Engineer: The target is L-threonylcarbamoyladenylate synthase from a Flavobacteriaceae bacterium.

Target sequence: MEKIINEVENALSVLKSGGIILYPTDTIWGIGCDATNDDAILRINRLKDRDTSEPMLSLINNSKMLDKYLHVKPAFINNVLKEISNPTTIIYSNPKNISKLLISKENTVAFRIVKDNFCSRLISRIQKPIVSTSANMHDKKYPINFKEIDERILKGVDYIVNLPNKSISNLPSTIIKVNKKGEITKLR

Starting minibinder: MMDEDELYQEAYHLFHKVRPKLKDEKERRRLKRFFRKQMESAKNPEDLEKVIKILKKKLKKLE

This is the structural model for those sequences.
């Protein structure tokens, strides 16, 4: 418990300074930053050799945060969230108060609600979404453990959270999209 | 006892804790070159433990 609190404080300081962190998530190792910081988002894209045409997702820690970052929260979203049993990213329409670099050409944003101890605490402290992208170079395999993370990433981030990644599957999240009619499409 | 993966993570964690506490960019570049060389030459867990010990000593002097 004390180590997690220390790591949250250290990561928080880096995020508030506009930095990039490597951190454990409820899925695989992630690279992240303050979702409202354009320069940090661009830094992550450059670090990964990532094309900016497909926006990264962000982590939030509860559905009430959607009120801050969506013009209109989907009416049925609580029912969808209640039935989710695995880490799931949801693509929402009409975002606000978040970096335009995270908004698709279709005017959508991707959020995943996390419940793990580290990420949930960090989000509660920063009170903002935290960008999350997998800790691999673009088009390369996802790392199974820490030592498989490419050295460019390990050297290029500002801080590495010193906690184990204890996710069950070590696989990326499921992705669903909610359309205008409330229909759900599984994308991954 | 830390396994190899945990030692690797600890070394990089400490590197990123020490680096921003150094007062100037020349010192930060020197640390980066030192760390790169040590990690490239590391062949076993004991090599990683030596890097970690050095970084912990340096961090303690800076705090």
């Amino acid at each position: 418990m004390e180590k997690i609190i220390n790591e949250v404080e250290n990561a928080l300081s880096v995020l508030k300074s506009g930095g990039i962190i490597l951190y454990p998530t409820d899925t695989i190792w992630g690279i992240g930053c303050d979702a409202t910081n354009d320069d940090a988002i661009l830094r992550i894209n450059r670090l990964k050799d990532r094309d900016t045409s497909e926006p990264m997702l962000s982590l939030i820690n509860n559905s009430k945060m959607l009120d801050k970052y969506l013009h209109v929260k989907p009416a049925f979203i609580n029912n969808v969230l209640k039935e989710i049993s695995n880490p799931t990213t949801i693509i929402y329409s009409n975002p606000k108060n978040i970096s335009k670099l995270l908004i698709s050409k279709e005017n959508t944003v991707a959020f995943r609600i996390v419940k793990d101890n580290f990420c949930s605490r960090l989000i509660s402290r920063i009170q903002k979404p935290i960008v999350s992208t997998s800790a691999n170079m673009h088009d390369k395999k996802y790392p199974i453990n820490f030592k498989e993370i490419d050295e460019r990433i390990l050297k290029g981030v500002d801080y590495i959270v010193n906690l184990p990644n204890k996710s069950i599957s070590n696989l990326p999240s499921t992705i669903i999209k909610v359309n205008k009619k409330g229909e759900i499409t599984k994308l991954r | 006892m830390m396994d190899e993966d945990e030692l690797y993570q600890e070394a990089y964690h400490l590197f990123h804790k020490v680096r921003p506490k150094l007062k100037d960019e020349k010192e930060r570049r020197r640390l980066k070159r030192f760390f790169r060389k040590q990690m490239e030459s590391a062949k076993n867990p004991e090599d990683l433990e030596k890097v970690i010990k050095i970084l912990k000593k340096k961090l303690k002097k800076l705090e």

Analyst: Every structure and binding effect discussed here is computed, not measured.

Engineer: What does the replacement D5G do in the binder's first helix?

Analyst: It comes out behind the starting design in the prediction. D5 lies against target N145 and F146 and hydrogen-bonds to the backbone of F146 and K147. Glycine has no side chain to make those bonds and only grazes F146.

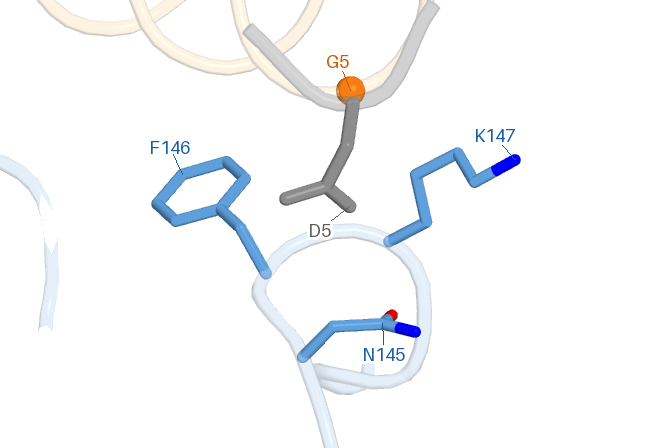
D5G beside target N145, F146 and K147, with the old side chain gray, the new one orange and target residues blue. In every panel, a dashed line is a polar contact in that particular model; some don't hold up in repeat predictions, and the text doesn't count them.

Engineer: And D5I?

Analyst: That is predicted to be strongly deleterious, and the binder can no longer be placed reliably. Isoleucine offers bulk but no hydrogen bonding, so the target's backbone probably loses a partner it needs.

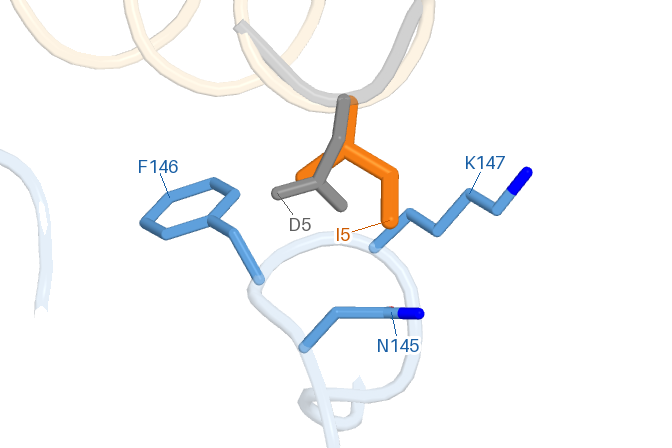
D5I laid onto the earlier design's pose, near target N145, F146 and K147.

Engineer: What about Y12I, further along that helix?

Analyst: This mutant falls far behind in the prediction. Y12 rests on a hydrophobic patch of target F146, L154 and I160, whereas the mutant's pose is uncertain. A shorter, branched side chain may not cover that patch as the ring does.

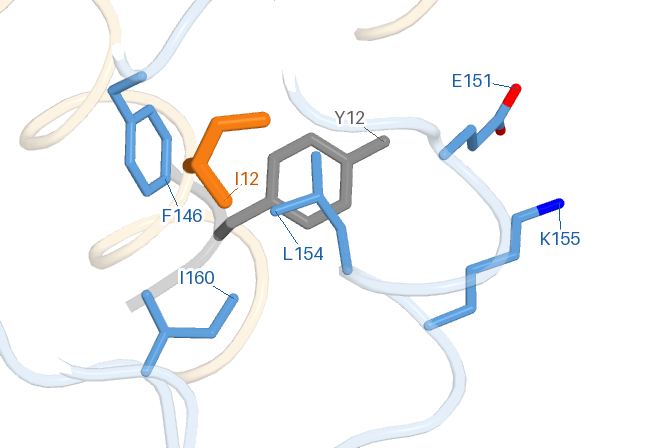
Y12I with target F146, E151, L154, K155 and I160.

Engineer: How does Q9Y fare?

Analyst: It is predicted to be highly deleterious. The binder's Q9 touches target W29 and F146 and hydrogen-bonds to the backbone of V161 and L163. No dependable pose emerges with tyrosine, which may be too large here.

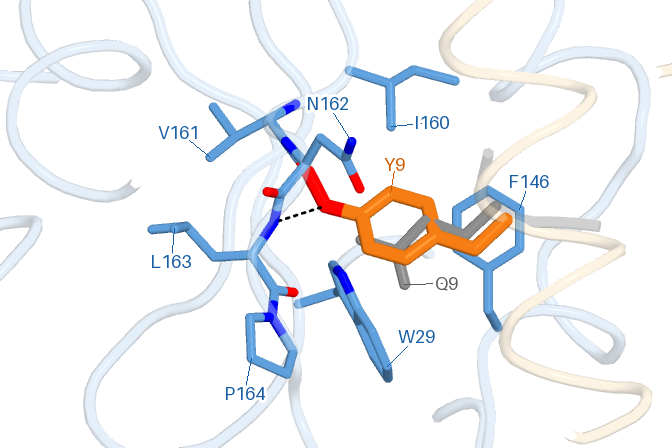
Q9Y with target W29, F146 and the stretch from I160 to P164.

Engineer: What happens with H13R?

Analyst: The prediction puts it far behind. The binder's H13 sits against target Y159 and N162 and hydrogen-bonds to the backbone of I160. The mutant has no trustworthy pose; perhaps long, flexible arginine cannot reproduce that compact fit.

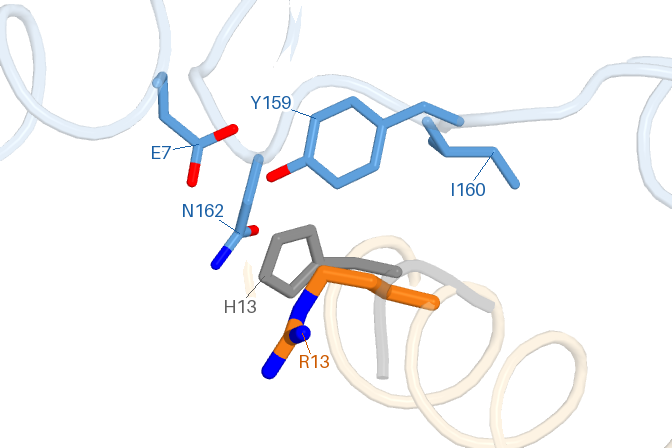
H13R with target E7, Y159, I160 and N162.

Engineer: Back at binder position 5, what about D5M?

Analyst: It is predicted to be strongly deleterious, with the pose again uncertain. Methionine, like glycine and isoleucine, lacks aspartate's carboxylate, which suggests that the bonds to the target backbone at F146 and K147 matter. The starting design remains the best design so far.

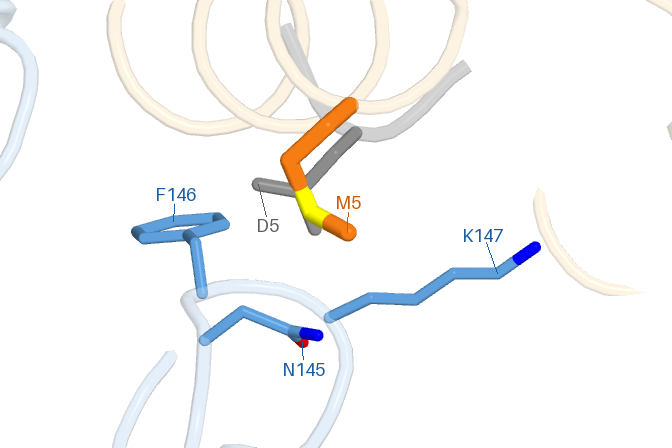
D5M with target N145, F146 and K147.

Engineer: And Q9H?

Analyst: It comes out ahead in the prediction and becomes the best design so far. Histidine keeps the contacts with target W29 and F146 and the backbone bond to V161, gives up the bond to L163, and gains contact with N162. A small polar ring seems to suit a site that offers both aromatic neighbors and exposed backbone.

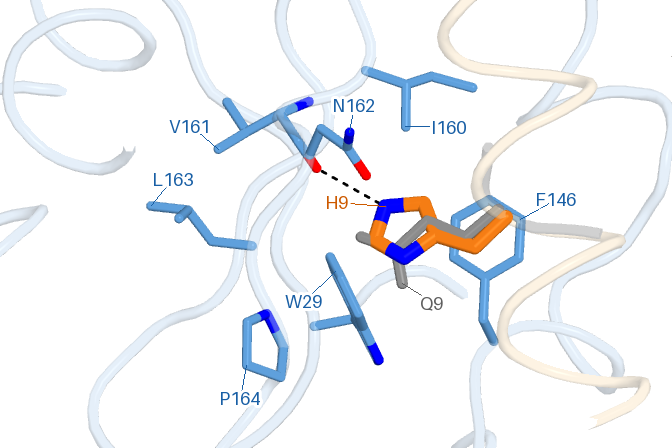
Q9H with target W29, F146 and I160 through P164.

Engineer: With H9 in place, what do Y8W and Y12M do together?

Analyst: The pair lands far behind in the prediction. These binder tyrosines share target F146, with Y8 also meeting K147 and Y12 meeting L154 and I160. The mutant's placement is unreliable, and neither replacement can be singled out as the cause.

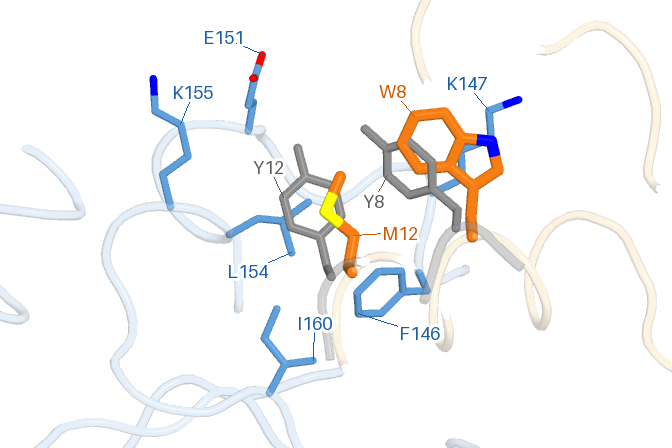
Y8W and Y12M with target F146, K147, E151, L154, K155 and I160.

Engineer: How about E4D with K17F?

Analyst: Together they are predicted to be neutral, so neither is kept. The shorter D4 loses the salt bridge to target K147, while F17 settles against target N10 and Y159, where lysine only brushed Y159. The binder's E40 also stops sitting near the like charge of target E151. Gains and losses may cancel.

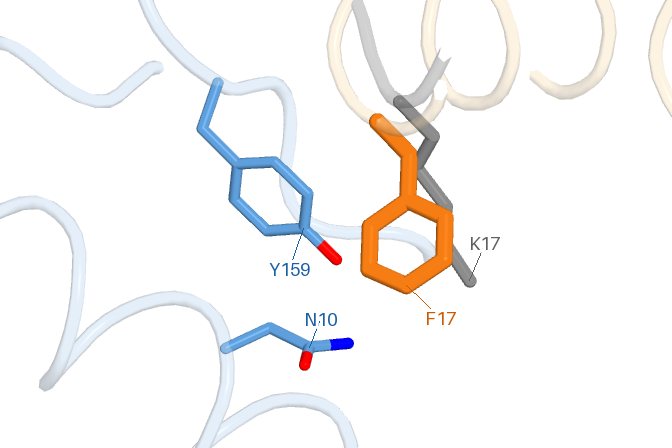
K17F with target N10 and Y159.

Engineer: What about K32E and R36T, in the binder's second helix?

Analyst: This mutant is predicted to be beneficial, and both replacements carry forward. R36 hardly meets target K155, but T36 rests against it and forms a hydrogen bond. Position 32 makes no lasting target contact either way. A hydroxyl plausibly suits a lysine neighbor better than another positive charge, though the pair's effects cannot be separated.

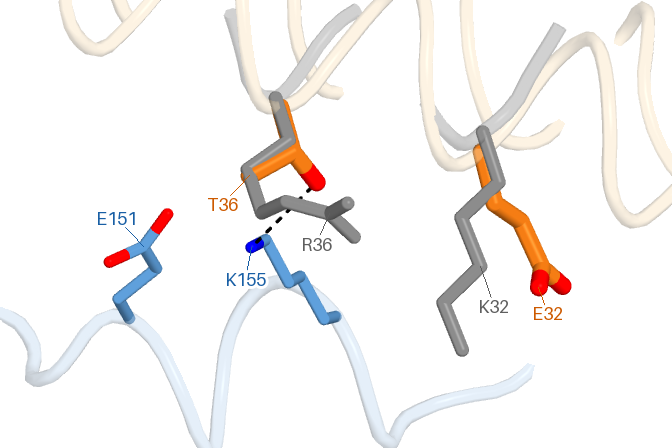
K32E and R36T with target E151 and K155.

Engineer: What does Y8I do?

Analyst: It comes out level with the best design so far in the prediction, so Y8 stays. Isoleucine touches target F146 and K147 just as tyrosine does, suggesting that this packing needs no aromatic ring.

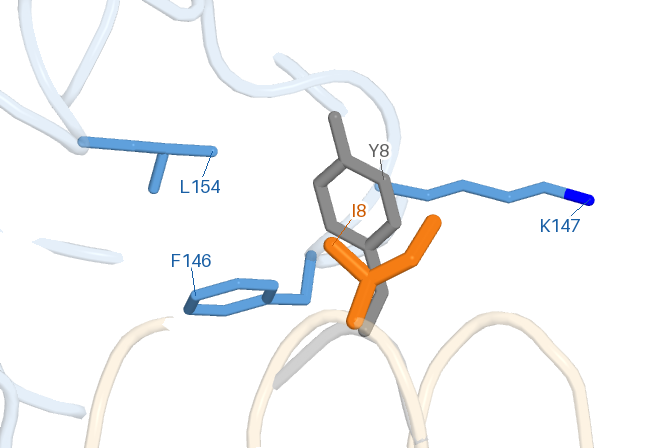
Y8I with target F146, K147 and L154.

Engineer: And R19K, in the first helix?

Analyst: The replacement is predicted to be neutral and is not kept. Arginine hydrogen-bonds to the backbone of target V157, while lysine finds no regular partner. That bond apparently contributes little.

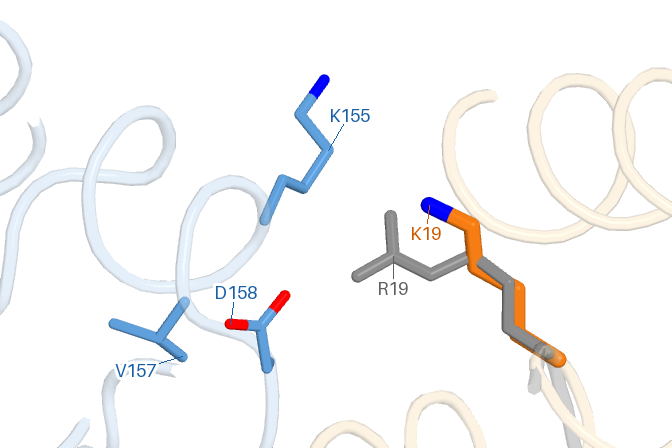
R19K with target K155, V157 and D158.

Engineer: How does E10L fare?

Analyst: It pulls ahead in the prediction and joins the best design so far. The binder's E10 hydrogen-bonds to target N162, which leucine only skims, so the contacts do not explain the gain. Leucine's preference for helices might contribute.

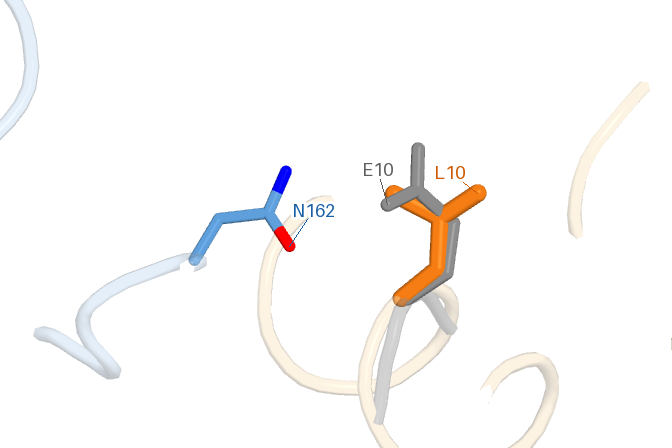
E10L with target N162.

Engineer: What happens with H9Y on this design?

Analyst: It is predicted to be strongly deleterious. Tyrosine keeps target F146 and N162, adds contact with I160 and V161, and bonds to the backbone of both V161 and L163. However, it loses W29, and the binder's D5 no longer leans on target K147. As with Q9Y, the ring may be too big, disturbing its neighbors despite the added contacts.

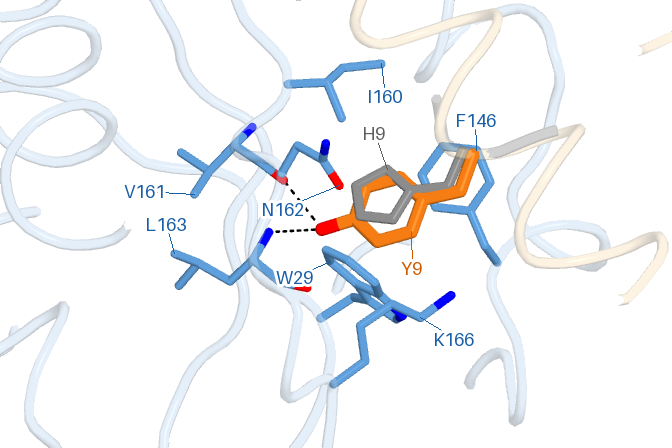
H9Y with target W29, F146, I160 through L163, and K166.

Engineer: And H9I with T36Y?

Analyst: That mutant trails far behind in the prediction. I9 still touches target W29, F146 and N162 but cannot bond to the V161 backbone, and Y36 touches target K155 without a hydrogen bond. Elsewhere, binder D5 loses its packing against target K147, and binder H16 loses its backbone bond to target V157 and its contact with D158. The lost bonds may explain the drop, but either replacement could be responsible.

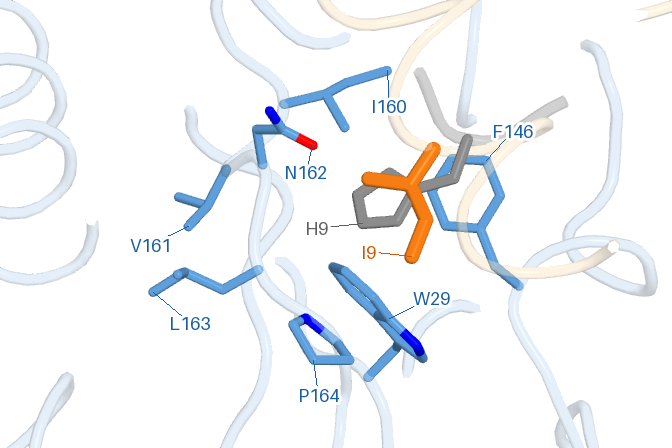
H9I with target W29, F146 and I160 through P164.

Engineer: Which design is best overall?

Analyst: The one carrying Q9H, E10L, K32E and R36T. It comes out far ahead of the start in the prediction, with a confidently modelled interface.

Final sequence: MMDEDELYHLAYHLFHKVRPKLKDEKERRRLERFFTKQMESAKNPEDLEKVIKILKKKLKKLE

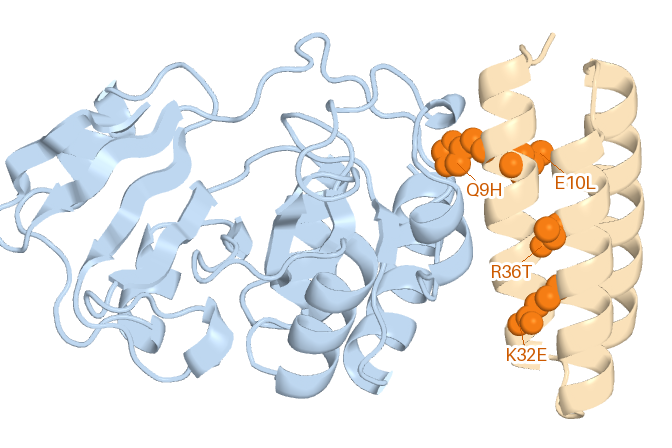
The final complex, with the target pale blue, the binder pale orange and side chains that differ from the start as orange spheres.

Engineer: So what does this target want from a binder?

Analyst: The predictions favor a helix that covers target F146 and its hydrophobic neighbors while hydrogen-bonding to exposed loop backbone. On the binder, that means aspartate at 5 for the backbone of F146 and K147, a compact polar ring at 9 between W29 and V161, tyrosine at 12 over L154 and I160, and histidine at 13 for the I160 backbone. The binder's H16 also bonds to target backbone, at L154 and V157, though no mutant tests it.

Leucine is favored over glutamate at binder position 10, and so is the pairing of E32 with T36, whose hydroxyl meets target K155. Position 8 tolerates isoleucine, and 19 tolerates lysine. The predictions disfavor glycine or hydrophobic side chains at 5, tyrosine at 9, isoleucine at 12 and arginine at 13. Extra contacts alone are no sign of better predicted binding when they come at the cost of the fit around them.